Target: DUF4864 domain-containing protein

Target sequence: MFRTVKIVAALVVLGTGAQAQDASIEDVITSQLQAFVDRDVAQAWEYASPMIQGMFGTPENFGLMVRTGYPMVWDNSDVQFLDRTEFQSRTRQEVQVQGPGGLFYILDYQMIETPNGWQINSVQVIPAPEVFS

Starting minibinder: SEEARIKARRLKNILREIKKELEEEGKEDEVDESVYDMLYIFYVNNPDAIKILKENIEKREKVLEYEDLSPEEREEYEIFVEINKRILAALEA

Computed backbone of the complex, before any changes:
């Protein structure tokens, strides 16, 4: 906040700072899904948790993983939020999307709350792939 | 190809082994279940897998050596590095 005049004025005038600080689970998931549609992998990367970022190393590798393994995330549409459950400080959000070919998928997002807000810690396609299911 | 099938089997086996080892250590919460699927999908037929794994390992080892990490952060990075090294070894065999 080294340019406090601009940020303070925006916060005072609109009160939108509270909204940005409290971006909901739905806002985070929607924003990342839109970032993939926009091919803004750097932006999509910012919603990924430290664990995901650690495993894949760069936004480009993360984007490649999503493009190759999660085409319904990479080319998503018709996003519908379903059930949300909480267990032991973890929140899981089910989301229906329409993917390539017009097929519908259920995605299970694990969300974690960090000092930087909600972040996406994992995504599972339901039913799970046979490899580890 | 036959070589591709052998590497896919090695990758699958090493990821199952890693998951089991973390469970036995009481650390199953360090890596969400679905991350193993993500790692398999990403590396199983990735022509750049070896290069990417080596780059990720080097980057994280520099962080472990030169950054001032909390105990929790250090453990996470060590787990990430170990996972990447195990995958690398399975694909290089």
């Amino acid at each position: 906040m080294f340019r406090t005049v601009k940020i303070v004025a925006a916060l005072v005038v609109l009160g939108t700072g509270a909204q940005a600080q409290d971006a909901s689970i739905e806002d985070v998931i929607t924003s990342q899904l839109q970032a993939f549609v926009d091919r803004d992998v750097a932006q999509a990367w910012e919603y990924a948790s430290p664990m995901i970022q650690g495993m894949f190393g760069t936004p480009e590798n993360f984007g490649l993983m999503v493009r190759t393994g999660y085409p319904m995330v990479w080319d998503n549409s018709d996003v519908q939020f379903l059930d949300r459950t909480e267990f032991q400080s973890r929140t899981r959000q089910e989301v229906q999307v329409q993917g390539p070919g017009g097929l519908f998928y259920i995605l299970d997002y694990q969300m974690i709350e960090t000092p930087n807000g909600w972040q996406i810690n994992s995504v599972q396609v339901i039913p799970a792939p046979e490899v580890f299911s | 190809s036959e070589e591709a099938r052998i590497k896919a089997r090695r990758l699958k086996n090493i990821l199952r082994e890693i998951k089991k080892e973390l469970e036995e250590e009481g650390k199953e919460d360090e890596v969400d279940e679905s991350v193993y699927d993500m790692l398999y999908i990403f590396y199983v037929n990735n022509p750049d897998a070896i290069k990417i794994l080596k780059e990720n390992i080097e980057k994280r080892e520099k962080v472990l050596e030169y950054e001032d990490l909390s105990p929790e952060e250090r453990e996470e990075y060590e787990i990430f590095v170990e996972i990447n090294k195990r995958i690398l070894a399975a694909l290089e065999a």

All structures and binding outcomes described here are computed predictions, not measurements.

## Step 1: E30Y and F80D

Together, E30Y in a binder loop and F80D in helix 4 are predicted to be harmful. F80 lies against the target's M51, G54 and M55, whereas D80 only grazes the target. Y30 picks up contact with target M55, but binder R60 loses target G54. A charge on this nonpolar patch is a likely cause, although the effects of the two replacements cannot be separated. The starting design remains the incumbent.

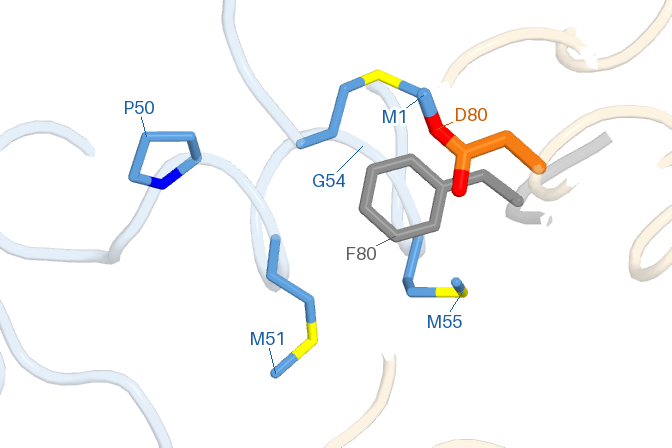
F80D near target P50, M51, G54 and M55, with the old side chain gray, the new one orange and the target's residues blue. Throughout, dashed lines are the polar contacts of just the one model drawn; only those that persist from model to model count as bonds in the text.

## Step 2: F42D

With F42D in helix 2, the modelled interaction gets much weaker, and the replacement is dropped. The phenylalanine ring sits among target F56, N61, L64 and M65. The variant cannot be placed reliably on the target, so its contacts are unknown. Aspartate probably fills too little of this largely hydrophobic site, and burying its charge would be costly.

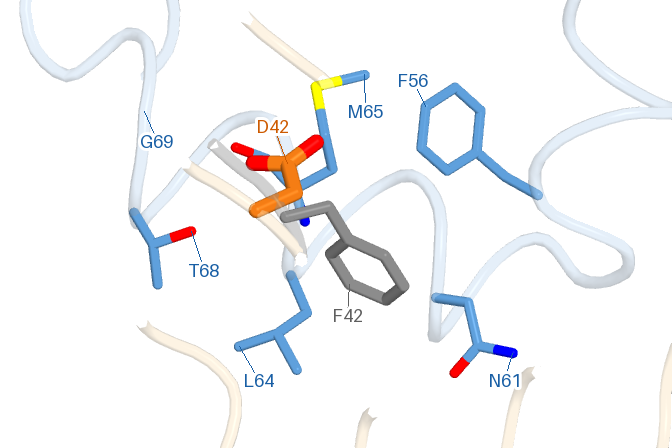
F42D, with the variant laid onto the earlier design's pose, among target F56, N61, L64 and M65.

## Step 3: N46L

The loop replacement N46L is predicted to be harmful and is not kept. Asparagine and leucine both just brush target L64, so the more hydrophobic side chain gains no real packing. Elsewhere, binder R60 loses its hydrogen bond to the backbone of target Q53. The contacts at position 46 itself do not explain the result.

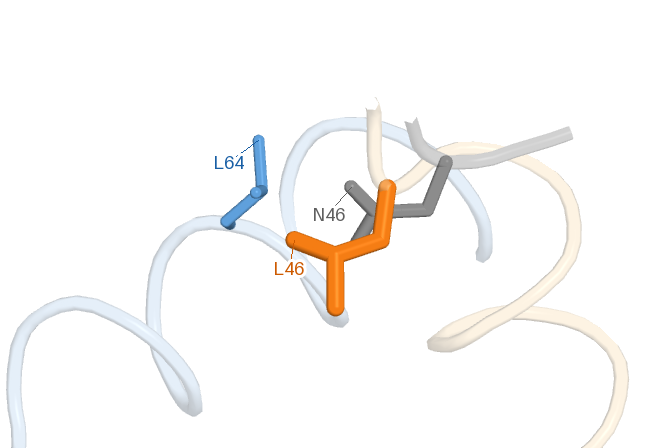
N46L beside target L64.

## Step 4: D32Y

D32Y, in the loop before helix 2, leaves the modelled interaction about as strong as before. D32 forms a salt bridge with target R92 and hydrogen bonds to target Q110 and S122. Tyrosine gives up those bonds but still rests against Q110 and S122, while binder D29 gains a salt bridge with target R90 that may offset the loss. The incumbent keeps D32.

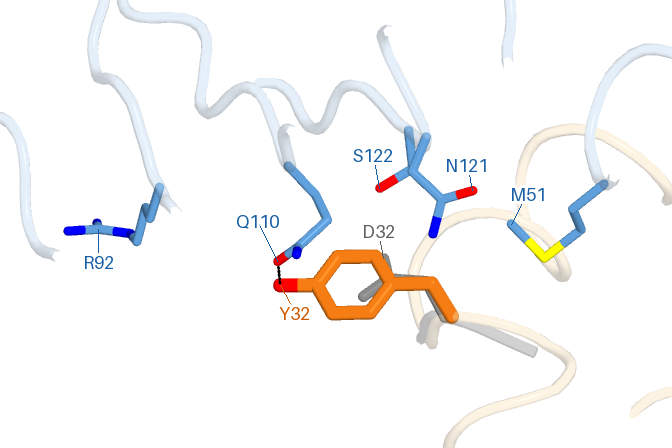
D32Y with target R92, Q110, N121 and S122.

## Step 5: F42Y

The modelled interaction gets weaker with F42Y in helix 2, so phenylalanine stays. Tyrosine retains the contacts with target F56, L64 and M65 but loses N61. New contacts from binder D29 to target R90 and from binder N46 to target L64 do not make up the difference. The added hydroxyl may be poorly accommodated in these mostly nonpolar surroundings.

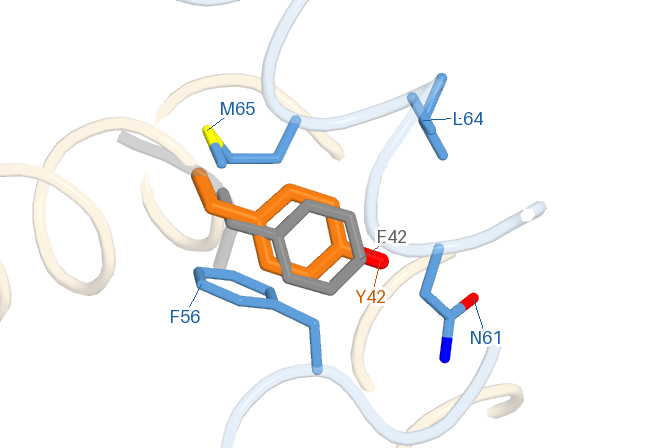
F42Y among target F56, N61, L64 and M65.

## Step 6: F80M

F80M in helix 4 is predicted to be helpful, and this variant becomes the incumbent. Methionine keeps the ring's contacts with target M51 and G54, though not with M55 in this model, and binder D29 gains a salt bridge with target R90. That bridge also appears in steps 4 and 5 without an overall benefit. A more plausible explanation is that a flexible nonpolar chain fits this methionine-rich surface better than a rigid ring.

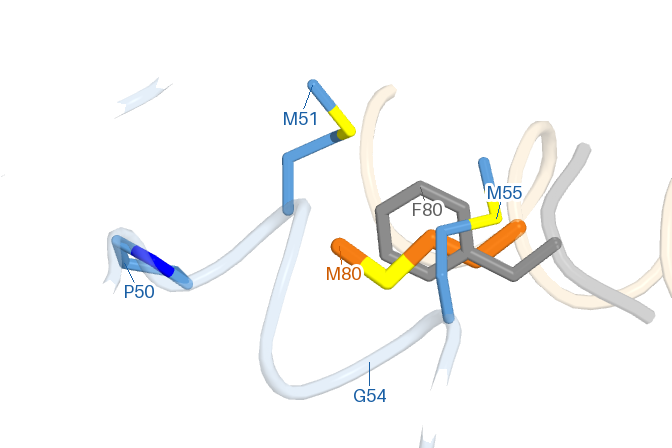
F80M against target P50, M51, G54 and M55.

## Step 7: V31S

V31S, in the loop before helix 2, is predicted to be very harmful and is discarded. Valine only skims target M55, while serine hydrogen bonds to target Q110 through both backbone and side chain. Binder V35 gains contact with target M55, but binder D32 loses its salt bridge with target R92, its packing against Q110 and its hydrogen bond to S122. The new bonds seem to come at the price of a less favorable placement of the loop.

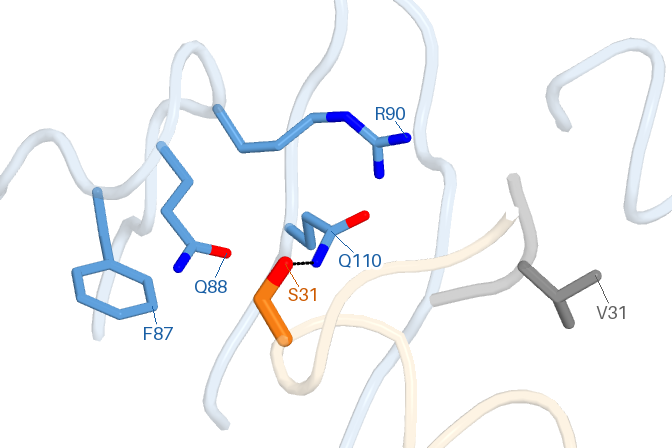
V31S, with the old binder laid onto the new pose, near target F87, Q88, R90 and Q110.

## Step 8: S34G

S34G in helix 2 makes the modelled interaction much stronger and is carried forward. Serine rests against target Q124, whereas glycine forms a backbone hydrogen bond to target S122. Binder helix 1 also gains contacts with the target's C-terminal tail: K12 with V131, L15 with F132, and R16 with the backbone of S133. Glycine usually destabilizes a helix, but here removing the side chain may let the backbone approach the target's strand more closely.

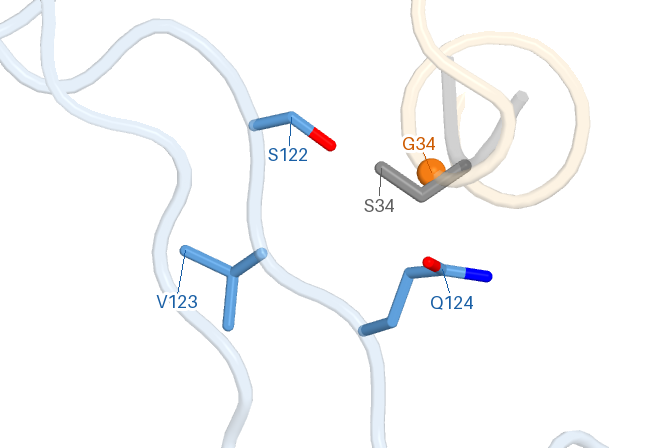
S34G beside target S122, V123 and Q124.

## Step 9: I41V

I41V in helix 2 is predicted to be harmless, with no gain to displace the incumbent. Isoleucine contacts target G69 and Y70, and the smaller valine contacts target M65 and G69. Binder R16 loses its hydrogen bond to the backbone of target S133. Both side chains are branched and nonpolar, which may be why they serve about equally well.

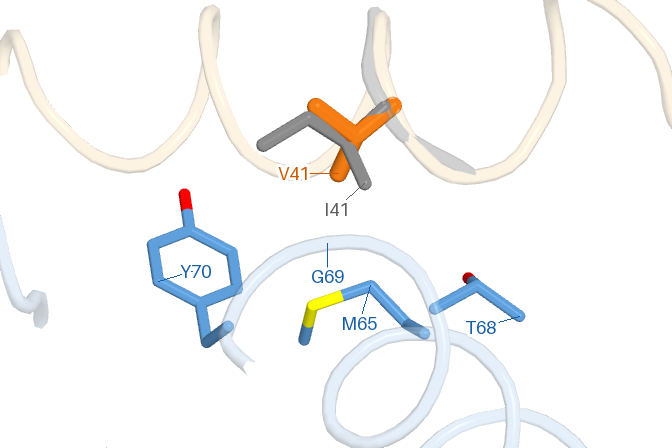
I41V with target M65, T68, G69 and Y70.

## Step 10: I41V and R60L

When I41V is paired with R60L in helix 3, the modelled interaction gets stronger, and both replacements enter the incumbent. Neither position changes partners: residue 41 still meets target G69 and Y70, and residue 60 still meets target G54. Binder D32 gains a hydrogen bond to target N121, while binder V35 loses contact with target M55. Since I41V alone makes little difference, R60L is the likelier contributor. Leucine may suit the nonpolar surface around target G54 better than a charged arginine does.

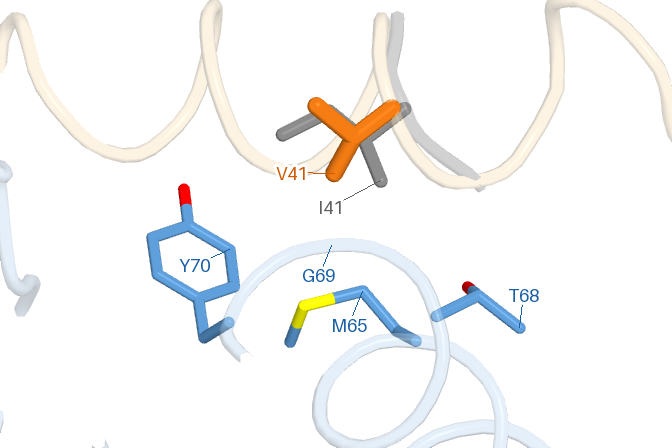
I41V, one of the paired replacements, near target M65, T68, G69 and Y70.

## Step 11: V41I

Restoring isoleucine in helix 2 with V41I is predicted to be harmless. It keeps valine's contacts with target G69 and Y70 and adds T68, without apparent benefit. The two side chains are thus interchangeable with either residue at binder position 60, which supports crediting the previous gain to R60L. The incumbent retains V41.

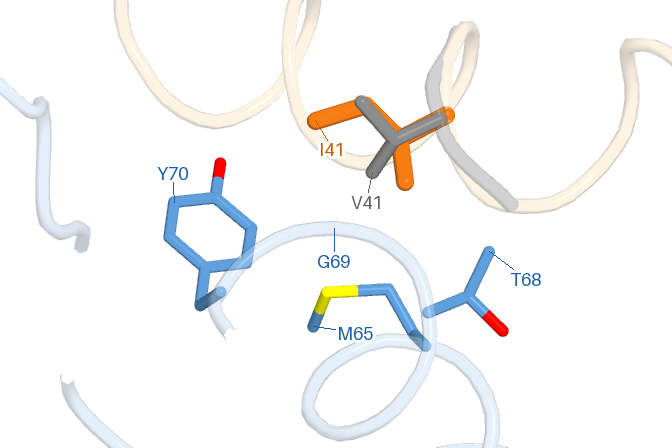
V41I alongside target M65, T68, G69 and Y70.

## Step 12: D32Y

On the current incumbent, the loop replacement D32Y again leaves the modelled interaction essentially unchanged. Aspartate's hydrogen bonds to target N121 and S122 give way to broader packing across target R90, Q110, I112, N121 and S122. Binder G34 regains a backbone hydrogen bond to target S122, while binder D29 loses one to target R90 and binder V41 loses contact with target Y70. The gains and losses appear to cancel, and D32 stays.

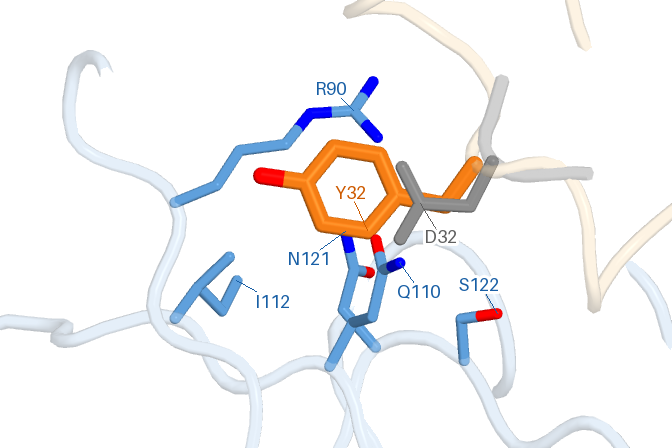
D32Y among target R90, Q110, I112, N121 and S122.

## Step 13: E33D

Shortening an acidic side chain in helix 2 with E33D is predicted to be harmless. Glutamate lies against target Q124, and aspartate hardly reaches it. That contact therefore seems to contribute little. The incumbent is unchanged.

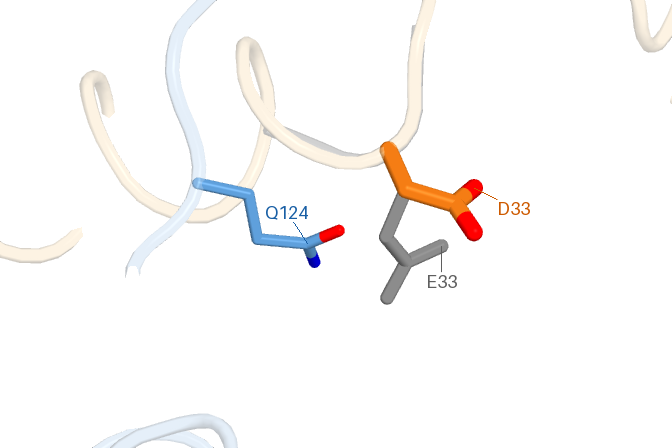
E33D next to target Q124.

## Step 14: D29A and F42W

Combining D29A in the loop with F42W in helix 2 makes the modelled interaction neither stronger nor weaker. Alanine preserves the hydrogen bond to target R90, which comes from the binder's backbone. Tryptophan meets the same target residues as phenylalanine: F56, N61, L64 and M65. Binder D32 trades its bond to target N121 for bonds to R92 and Q110, binder V35 gains target M51, and binder I52 loses target N61. The site seems to have room for a larger ring, though one replacement could mask the other. Neither is kept.

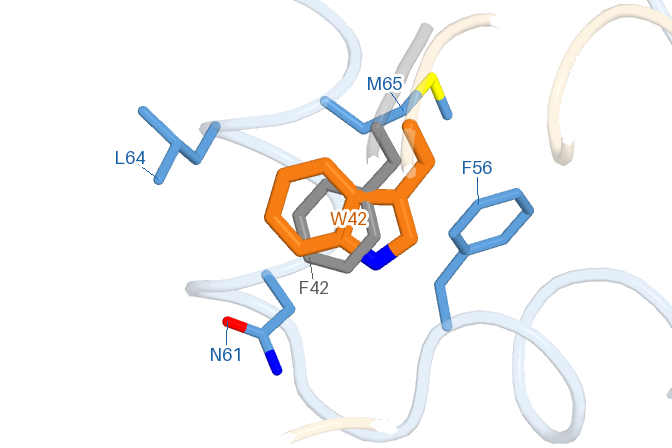
F42W among target F56, N61, L64 and M65.

## Step 15: N84S

N84S in helix 4 is predicted to be harmless but is not adopted. Both side chains make only glancing contact with target M55, suggesting a position at the rim of the interface. Elsewhere, binder V35 gains target M51, binder N56 hydrogen bonds to the backbone of target G54, and binder V41 loses target Y70, with no evident net effect.

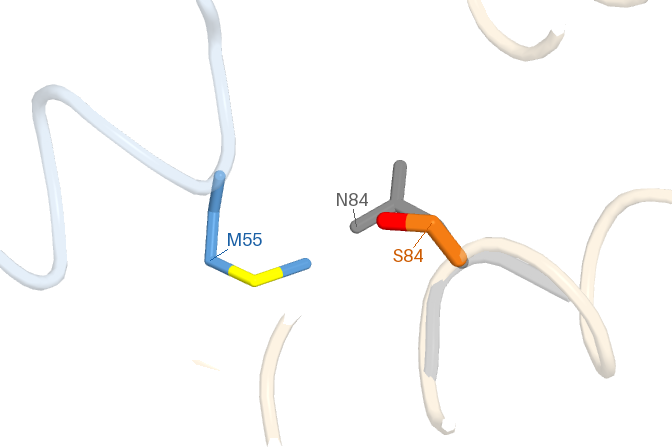
N84S near target M55.

## Step 16: D32N

The modelled interaction holds steady when D32N removes a charge from the loop. Asparagine still lies against target Q110 and S122 and hydrogen bonds to both, where aspartate bonds to N121 and S122. Binder V41 loses contact with target Y70. Taken with the tyrosine results, this suggests that position 32 does not need a negative charge. The incumbent stands.

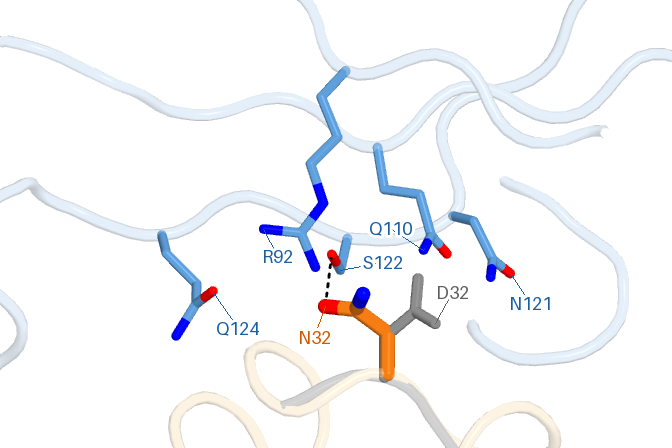
D32N with target R92, Q110, N121 and S122.

## Step 17: N84D

Adding a charge to helix 4 through N84D is predicted to be harmless, and the incumbent keeps N84. Aspartate, like asparagine, scarcely reaches target M55, and binder N56 gains a hydrogen bond to the backbone of target G54. Position 84 is probably exposed enough for the charge to remain in water.

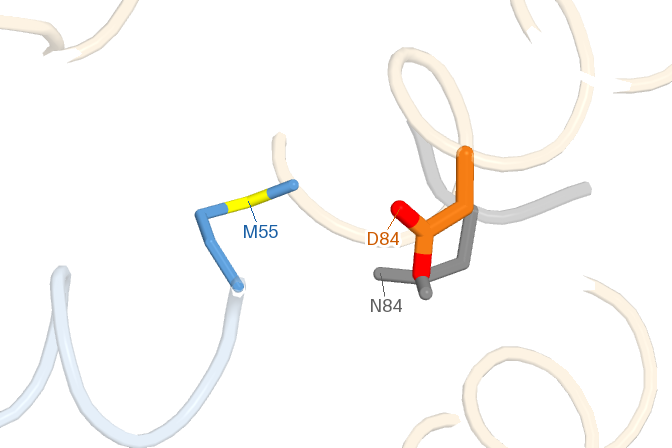
N84D beside target M55.

## The final design

The best design overall is the incumbent from step 10, which carries S34G, I41V, R60L and F80M. Its modelled interaction is much stronger than that of the starting design, and its interface is predicted with confidence.

Final sequence: SEEARIKARRLKNILREIKKELEEEGKEDEVDEGVYDMLYVFYVNNPDAIKILKENIEKLEKVLEYEDLSPEEREEYEIMVEINKRILAALEA

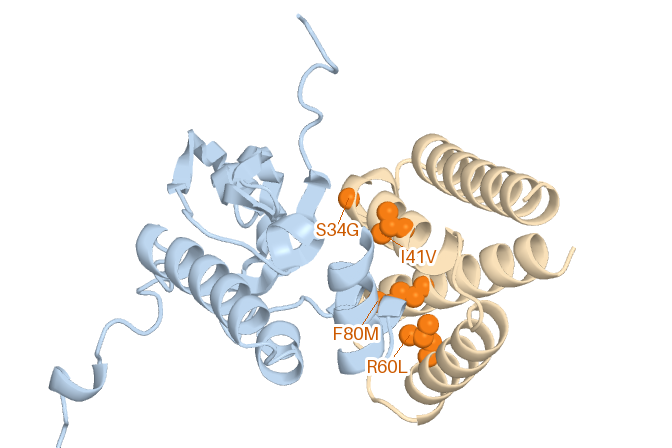
The whole final complex, with the target pale blue, the binder pale orange and the side chains that differ from the start as orange spheres.

## What the target wants from a binder

The predictions favor a hydrophobic face on binder helix 2. Binder M38, L39, V41 and F42 cover a target surface that includes I52, M55, F56, L64, M65 and Y70, although positions 38 and 39 are untested. Position 42 does well with phenylalanine and tolerates tryptophan, at least alongside D29A. Position 41 accepts valine or isoleucine.

Around target M51, G54 and M55, the predictions favor nonpolar, nonaromatic side chains, with leucine at binder position 60 and methionine at 80. At binder position 34, facing the target strand that holds S122, glycine is strongly preferred to serine, probably because it allows a close backbone approach. The polar rim is more permissive: binder position 32 takes aspartate, asparagine or tyrosine, 33 takes either acidic residue, and 84 takes asparagine, serine or aspartate.

The binder replacements to avoid, on these predictions, are above all aspartate at 42 and serine at 31, followed by tyrosine at 42 and leucine at 46. Aspartate at 80 is also suspect, though it appears only together with E30Y.